User: The target is an acyltransferase from Actinomycetes.

Target sequence: MSSLVRPGVIFRDRKVSIGSGSTVNYRCIFDNRVGVEVGNSVGIGIGVVFLNTDHNTDDPASRAGKSIWGPISVGDGAFIGSGSTILPGVSIGEGCVIGAGAVVTKDCLPHGLYAGTPAKRIRDLPLPSADTERALNVG

Starting minibinder: MSEEEREALKKGVRKFLRMFVKFLKKIAEEKDKDNLELMLEFLDKAVEGDRQSMFLFLLSVRSFLKSKGFTDKEINVIIGVNRSELEGVMN

The predicted pose of the binder on its target:
Amino acid sequence: MSSLVRPGVIFRDRKVSIGSGSTVNYRCIFDNRVGVEVGNSVGIGIGVVFLNTDHNTDDPASRAGKSIWGPISVGDGAFIGSGSTILPGVSIGEGCVIGAGAVVTKDCLPHGLYAGTPAKRIRDLPLPSADTERALNVG
Amino acid sequence: MSEEEREALKKGVRKFLRMFVKFLKKIAEEKDKDNLELMLEFLDKAVEGDRQSMFLFLLSVRSFLKSKGFTDKEINVIIGVNRSELEGVMN
């Protein structure tokens, strides 16, 4: 991924990778100072925000020593609904579906439907069988 | 938004929705083939701004998920993902 410029997509830094077959729709923001890794065949909806940095609101004088940096990863085949915000350090497992407008504050285990602010797992999505997984490994 | 930006948006939304139908295909059975084909037909027209096709696409997804035992709440979350993408290409 040498080119990171897409219509209406903002990259704050060069530490982003986006796997084959994935799409990043209009107006997404990557605050990618320590890394955002997006796997293969991931659908990222309109206006999704990835944050690598969290701020301590208690003491601005300690900002350099209190910054929280967390890379983000998105597993293969995940879908992130429009308007979602992904907080620093979050891993979204493969095959997850994140509902529109969600705020993802914690890791999402694979093959889950997550929604809300903060996002919660509301359903297990069907797992590919061993036979189905073999059929999907070509790529 | 320029015409070039709008066409790029449509391409991205089409790709997103086609990937989503492929995801549904992983849990489909033989009896679902006609419904999945209708989804693809409706999504192509919906991405071009046809609101009736958008409605029919979302209804097809709802019908499919209901047949797989998803609750109305779960279905609303899932189709909301697709609706949000499609609204981006409407008027």
């Amino acid at each position: 991924m040498s080119s990171l410029v897409r219509p209406g997509v903002i990259f704050r830094d060069r530490k982003v990778s986006i796997g084959s077959g994935s799409t990043v729709n209009y107006r997404c923001i990557f605050d990618n100072r320590v890394g955002v890794e997006v796997g293969n065949s991931v659908g990222i909806g309109i206006g999704v925000v990835f944050l690598n940095t969290d701020h301590n609101t208690d003491d601005p004088a300690s900002r350099a020593g209190k910054s929280i940096w967390g890379p983000i990863s998105v597993g293969d085949g995940a879908f992130i609904g429009s308007g979602s915000t992904i907080l620093p350090g979050v891993s979204i497992g493969e095959g997850c579906v994140i509902g529109a407008g969600a705020v993802v504050t914690k890791d999402c285990l694979p093959h889950g439907l997550y929604a809300g602010t903060p996002a919660k797992r509301i359903r297990d999505l069907p797992l590919p069988s061993a036979d189905t997984e073999r059929a999907l490994n070509v790529g | 938004m320029s015409e070039e930006e709008r066409e790029a948006l449509k391409k991205g939304v089409r790709k997103f929705l086609r990937m989503f139908v492929k995801f549904l295909k992983k849990i489909a059975e033989e009896k679902d083939k006609d419904n999945l084909e209708l989804m693809l037909e409706f999504l192509d027209k919906a991405v071009e701004g046809d609101r009736q096709s958008m409605f029919l696409f979302l209804l097809s997804v709802r019908s499919f998920l209901k047949s797989k035992g998803f609750t109305d709440k779960e279905i609303n979350v899932i189709i909301g993902v697709n609706r949000s993408e499609l609204e981006g290409v409407m008027n």

The structures and the direction of every change in binding come from computation, with no measurement to confirm them.

The first round makes the binder edit F20A. How does it fare?

Advisor: It is predicted to bind far worse, so the starting design remains the parent. The binder's F20, on helix 1, rests against the target's F79. Alanine cuts that ring back to a methyl group, and the binder can no longer be placed on the target with confidence. The contact between the two aromatic rings probably helps seat the helix.

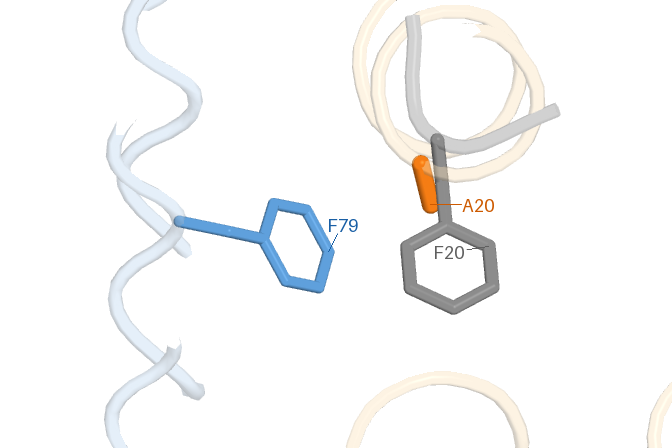
The F20A edit beside target F79, with the old side chain in gray, the new one in orange and the target in blue. Only one of the repeated predictions is pictured each time, with dashes for its possible hydrogen bonds; some don't hold up in repeat predictions, and the text doesn't count them.

User: What about K68Y?

Advisor: The design ranks about the same, and the edit is not kept. The lysine, on binder helix 3, only grazes the target's R123, and so does the tyrosine. The binder's F70 picks up a contact with target P126, to no evident benefit. Position 68 seems too peripheral for this swap of a charge for a ring to matter.

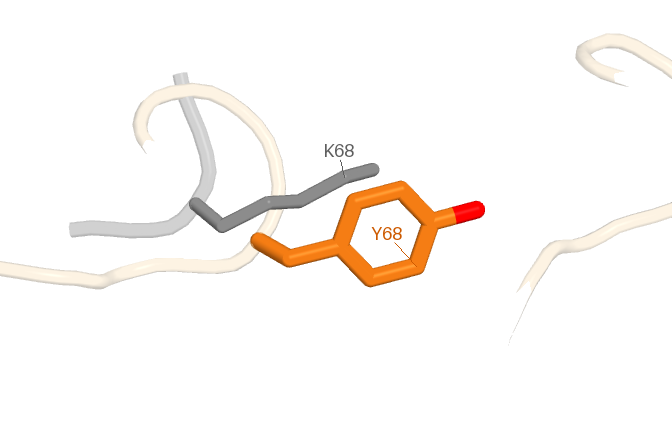
The K68Y edit, with no target residue near enough to draw.

User: The next round combines F16M and I78L. What happens?

Advisor: The calculation strongly disfavors the pair. In the parent, F16 on helix 1 lies across the target's T23, G43, I44, G45 and F79, while I78 on helix 4 meets target L113. Glycines leave backbone exposed, which can suit a flat ring better than a flexible methionine, and leucine branches differently from isoleucine. The variant has no reliable placement, and either edit could be responsible.

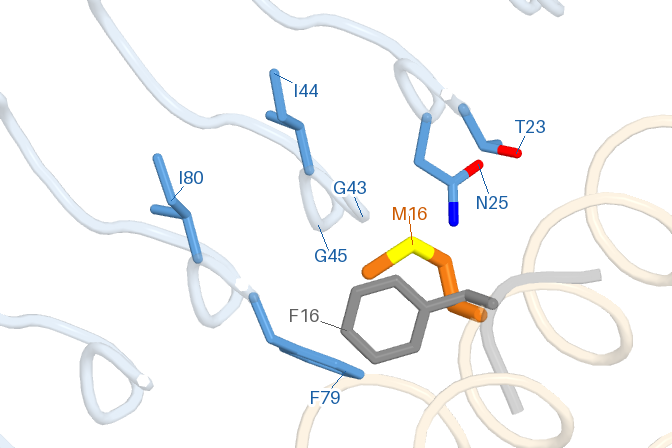
The F16M edit among target T23, N25, G43, I44, G45, F79 and I80.

User: And K26I?

Advisor: It ranks lower than the parent. The binder's K26, on helix 1, makes no lasting contact with the target, yet with isoleucine there the modelled complex becomes uncertain. The contacts do not explain this loss.

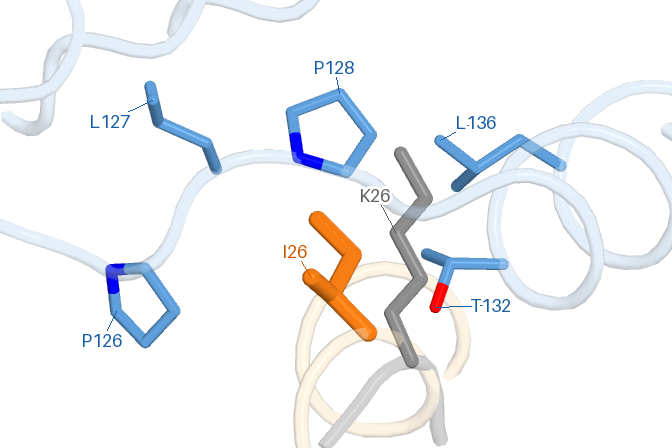
The K26I edit with target P126, L127, P128, T132 and L136.

User: How do L9A and V81S do together?

Advisor: Predicted binding is much worse. The parent's L9, on helix 1, nestles against target Y26 and I46, and its V81, on helix 4, covers target G81 and G99. Alanine shortens the first side chain and serine makes the second polar, and no dependable binding arrangement emerges. Lost hydrophobic contact is a plausible cause, though the two edits cannot be judged separately.

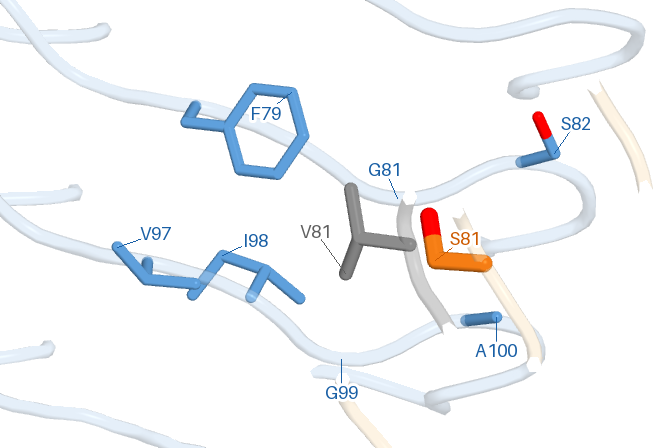
The V81S edit near target F79, G81, S82, V97, I98, G99 and A100.

User: What comes of E29D with G88A?

Advisor: This design is predicted to bind better and becomes the parent, carrying both edits forward. Binder position 29 is in a loop and has no stable target contact as either glutamate or aspartate. Position 88, on helix 4, just brushes target I46 before and after, so these contacts offer no explanation. Alanine generally supports a helix better than glycine and might steady helix 4, but neither edit can be credited alone.

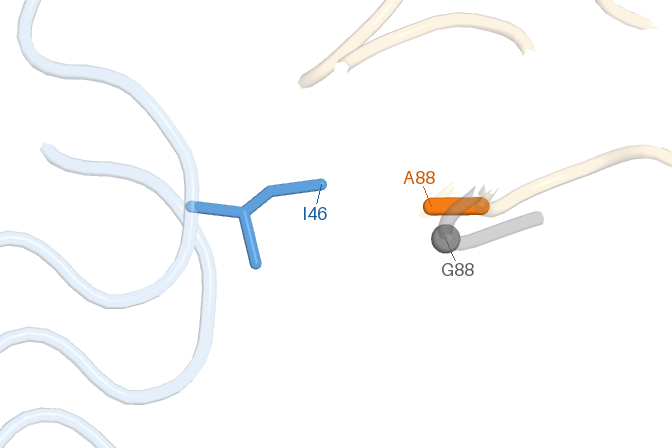
The G88A edit next to target I46.

User: What does F70V do to that parent?

Advisor: It ranks far lower. The binder's F70 reaches from a loop to the target's R123 and L125. A phenyl ring can lie along an arginine side chain while also touching a leucine, and valine is probably too short to span them. With valine, the binder's position on the target is left in doubt.

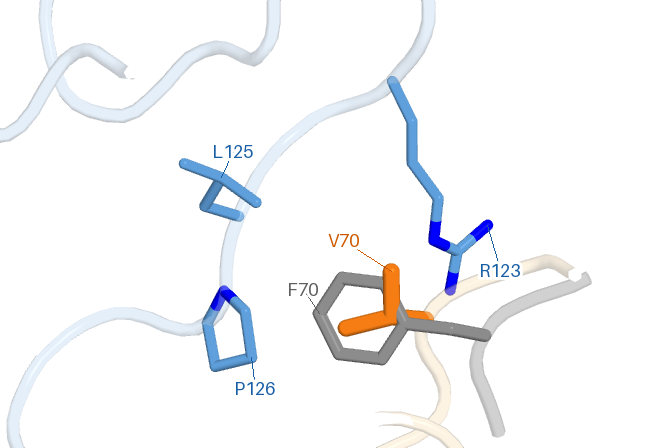
The F70V edit with target R123, L125 and P126.

User: How about E74D?

Advisor: It is heavily disfavored by the calculation. The parent's E74, on helix 4, lies against target L113 and R123 and forms a salt bridge with that arginine. The aspartate version yields no trustworthy complex. Aspartate keeps the charge but is one methylene shorter, which suggests that side-chain length matters here.

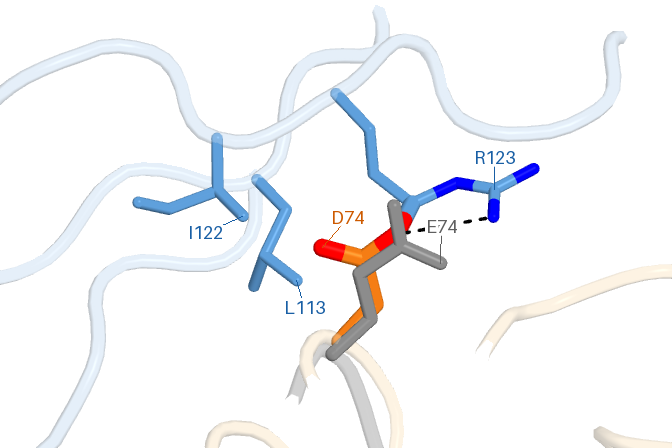
The E74D edit beside target L113, I122 and R123.

User: This round pairs F16Y with I78V. What is the result?

Advisor: The pair is predicted to bind far worse. The binder's Y16 still touches target G43 and F79, but gives up the contacts F16 has with T23, I44 and G45. Binder V78 keeps the contact with target L113, while binder L9 loses target I46. The added hydroxyl may fit poorly on this close-packed patch and shift helix 1, although the smaller side chain at 78 could also contribute.

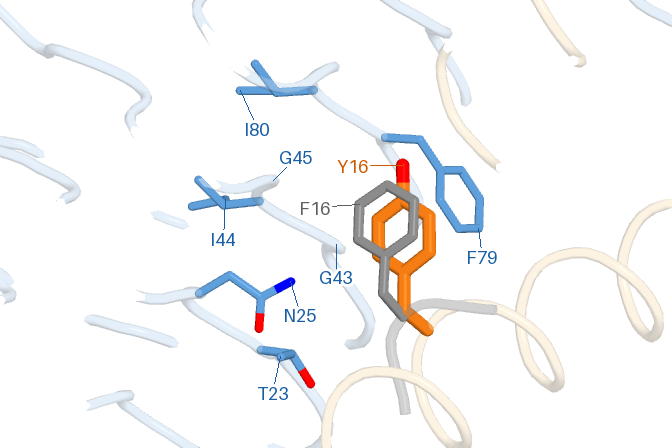
The F16Y edit among target T23, N25, G43, I44, G45, F79 and I80.

User: And I27A?

Advisor: The calculation favors it, so it joins E29D and G88A in the parent. Binder position 27, on helix 1, touches the target's P126 as either isoleucine or alanine. A methyl group is evidently enough to keep that contact. Less bulk beside the proline, or alanine's preference for helices, may help, but the unchanged contact does not settle the reason.

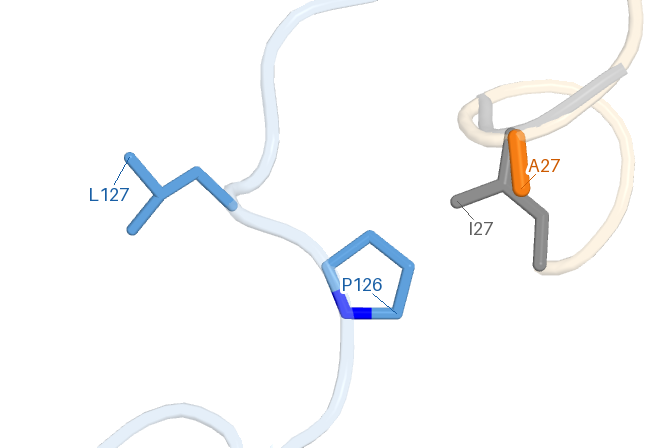
The I27A edit near target P126 and L127.

User: What happens with E74K?

Advisor: The design ranks far below the parent. The edit replaces the binder glutamate that pairs with target R123 by a positively charged residue, and no convincing bound arrangement remains. Losing the salt bridge and bringing like charges together is a likely cause. Taken with E74D, this suggests that the site prefers both the charge and the length of glutamate.

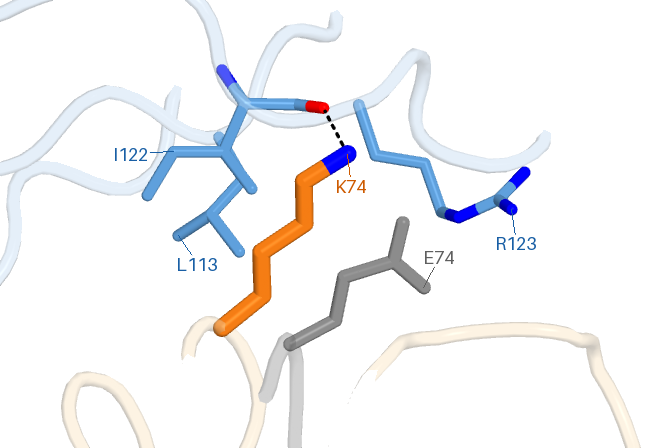
The E74K edit beside target L113, I122 and R123.

User: Next come F23K and L59Y together. How do they fare?

Advisor: Predicted binding falls sharply. The parent's F23, on helix 1, sits in a hydrophobic patch formed by target F79, V97 and L125, whereas its L59, on helix 3, has no consistent target contact. The variant cannot be positioned reliably. Putting a lysine's charge into that patch would probably be costly, but this round does not separate its effect from that of L59Y.

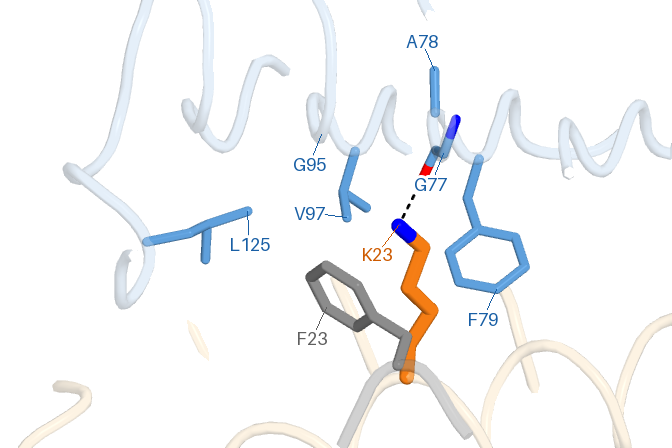
The F23K edit with target G77, A78, F79, G95, V97 and L125.

User: What about L59R?

Advisor: It ranks higher and is added to the parent. Neither leucine nor arginine at this helix 3 position holds a contact with the target, so the gain has no direct explanation at the interface. Arginine might suit the binder's own surface or fold better, though that is conjecture.

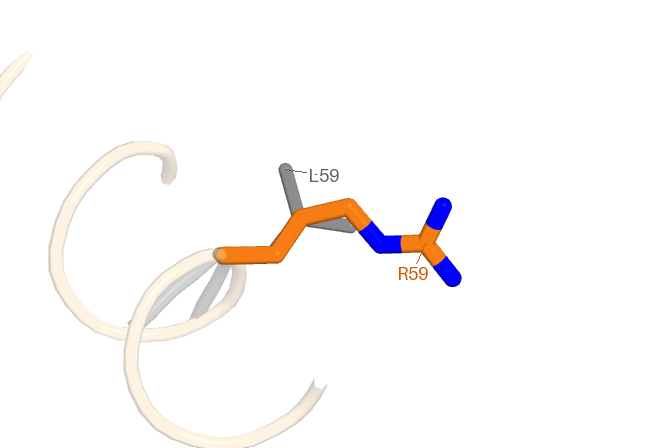
The L59R edit, with no target residue near enough to draw.

User: How does E74D do on this parent?

Advisor: Once again it is predicted to bind far worse. This time the complex can be read, and the binder's D74 keeps both the contacts with target L113 and R123 and the salt bridge. The losses are over on helix 1, where L9 parts from target Y26 and F20 loses a contact it has in this parent with target V97. Holding the bridge with a shorter side chain may pull the binder out of its best alignment.

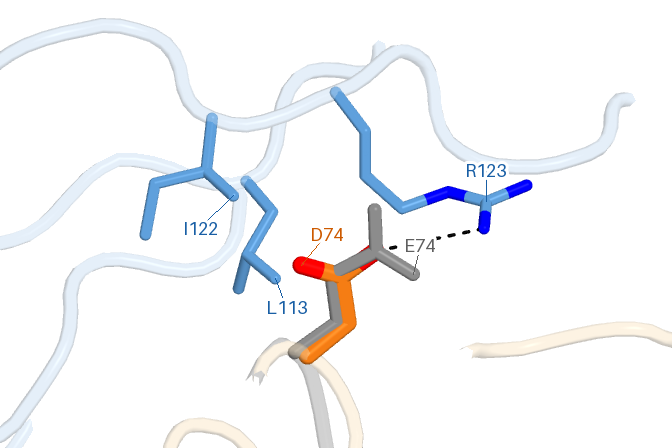
The E74D edit with target L113, I122 and R123.

User: What is the outcome of F23L?

Advisor: The calculation disfavors it by a wide margin. The binder's L23 still reaches target F79, but no longer V97 or L125. Its neighbors on helix 1 suffer too, as F20 loses target V97 and A27 loses target P126. Being hydrophobic is apparently not enough: the larger ring seems needed to fill the patch and keep this stretch of helix against the target.

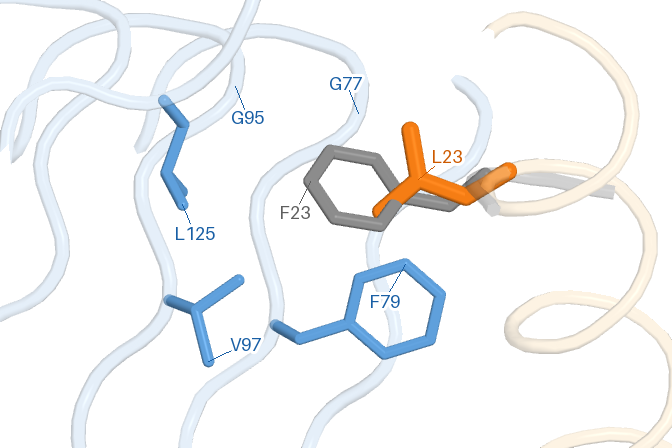
The F23L edit with target G77, F79, G95, V97 and L125.

User: And F16P?

Advisor: It ranks much lower. The binder loses the ring that covers target T23, G43, I44, G45 and F79, and the prediction settles on no clear binding mode. Proline also lacks the backbone amide hydrogen that a helix uses for hydrogen bonding, so it may distort helix 1 as well as removing those contacts.

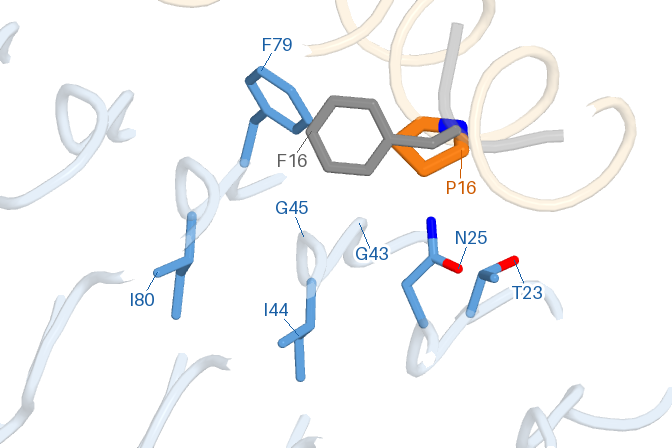
The F16P edit among target T23, N25, G43, I44, G45, F79 and I80.

User: What do F20L and E85G do together?

Advisor: That design is predicted to bind far worse, and the parent stands. The parent's F20 contacts target F79 and V97. Its E85, on helix 4, hydrogen bonds to target N25, S82 and the backbone of I46, while lying against G45 and I46. Glycine has no side chain to make those bonds and tends to loosen helices, and leucine lacks the flat face of phenylalanine. The variant's placement is uncertain, and the loss could come from either edit or both.

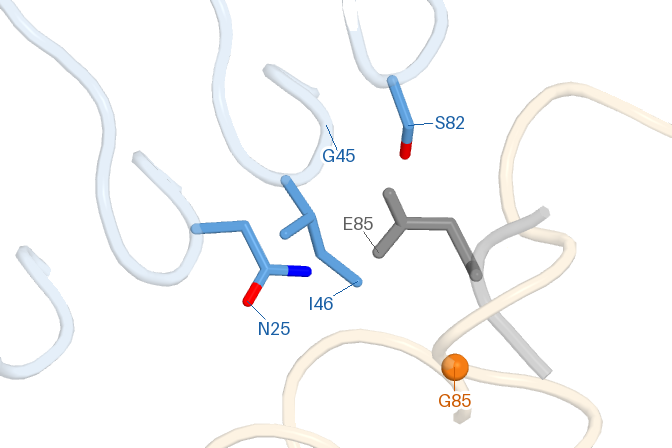
The E85G edit near target N25, G45, I46 and S82.

User: Which design is best overall?

Advisor: It is the one carrying E29D, G88A, I27A and L59R. It ranks far above the starting design, and its interface is predicted with confidence.

Final sequence: MSEEEREALKKGVRKFLRMFVKFLKKAADEKDKDNLELMLEFLDKAVEGDRQSMFLFLRSVRSFLKSKGFTDKEINVIIGVNRSELEAVMN

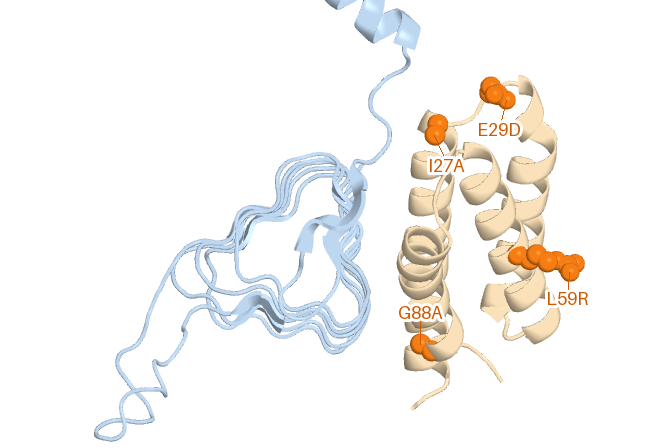
The whole final complex, with the target in pale blue, the binder in pale orange and the side chains that differ from the start as orange spheres.

User: What does this target want from a binder?

Advisor: The predictions favor a largely hydrophobic face built from helices 1 and 4 and the loop residue F70. They prefer phenylalanine at binder position 16, over the target's G43 to G45 stretch, at 20 and 23, around target F79 and V97, and at 70, against target R123, L125 and P126. A single edit at any of these four brings a large predicted loss.

On helix 4, they favor glutamate at binder position 74, facing target R123, over both aspartate and lysine. The binder's E85 supplies hydrogen bonds, and its L9, I78 and V81 add nonpolar contact, though these four are edited only in pairs, so their individual weight is less certain. Binder M19 and V77 also line the modelled interface but go untested.

The calculation argues against shrinking the aromatic side chains, putting proline at 16, or shortening or reversing the charge of E74. Its gains come at or beyond the edge of the interface, from alanine at 27, arginine at 59 and the E29D and G88A pair. Such positions are not all free to change, as K26I shows, but the predictions favor exploring there while leaving the central contacts intact.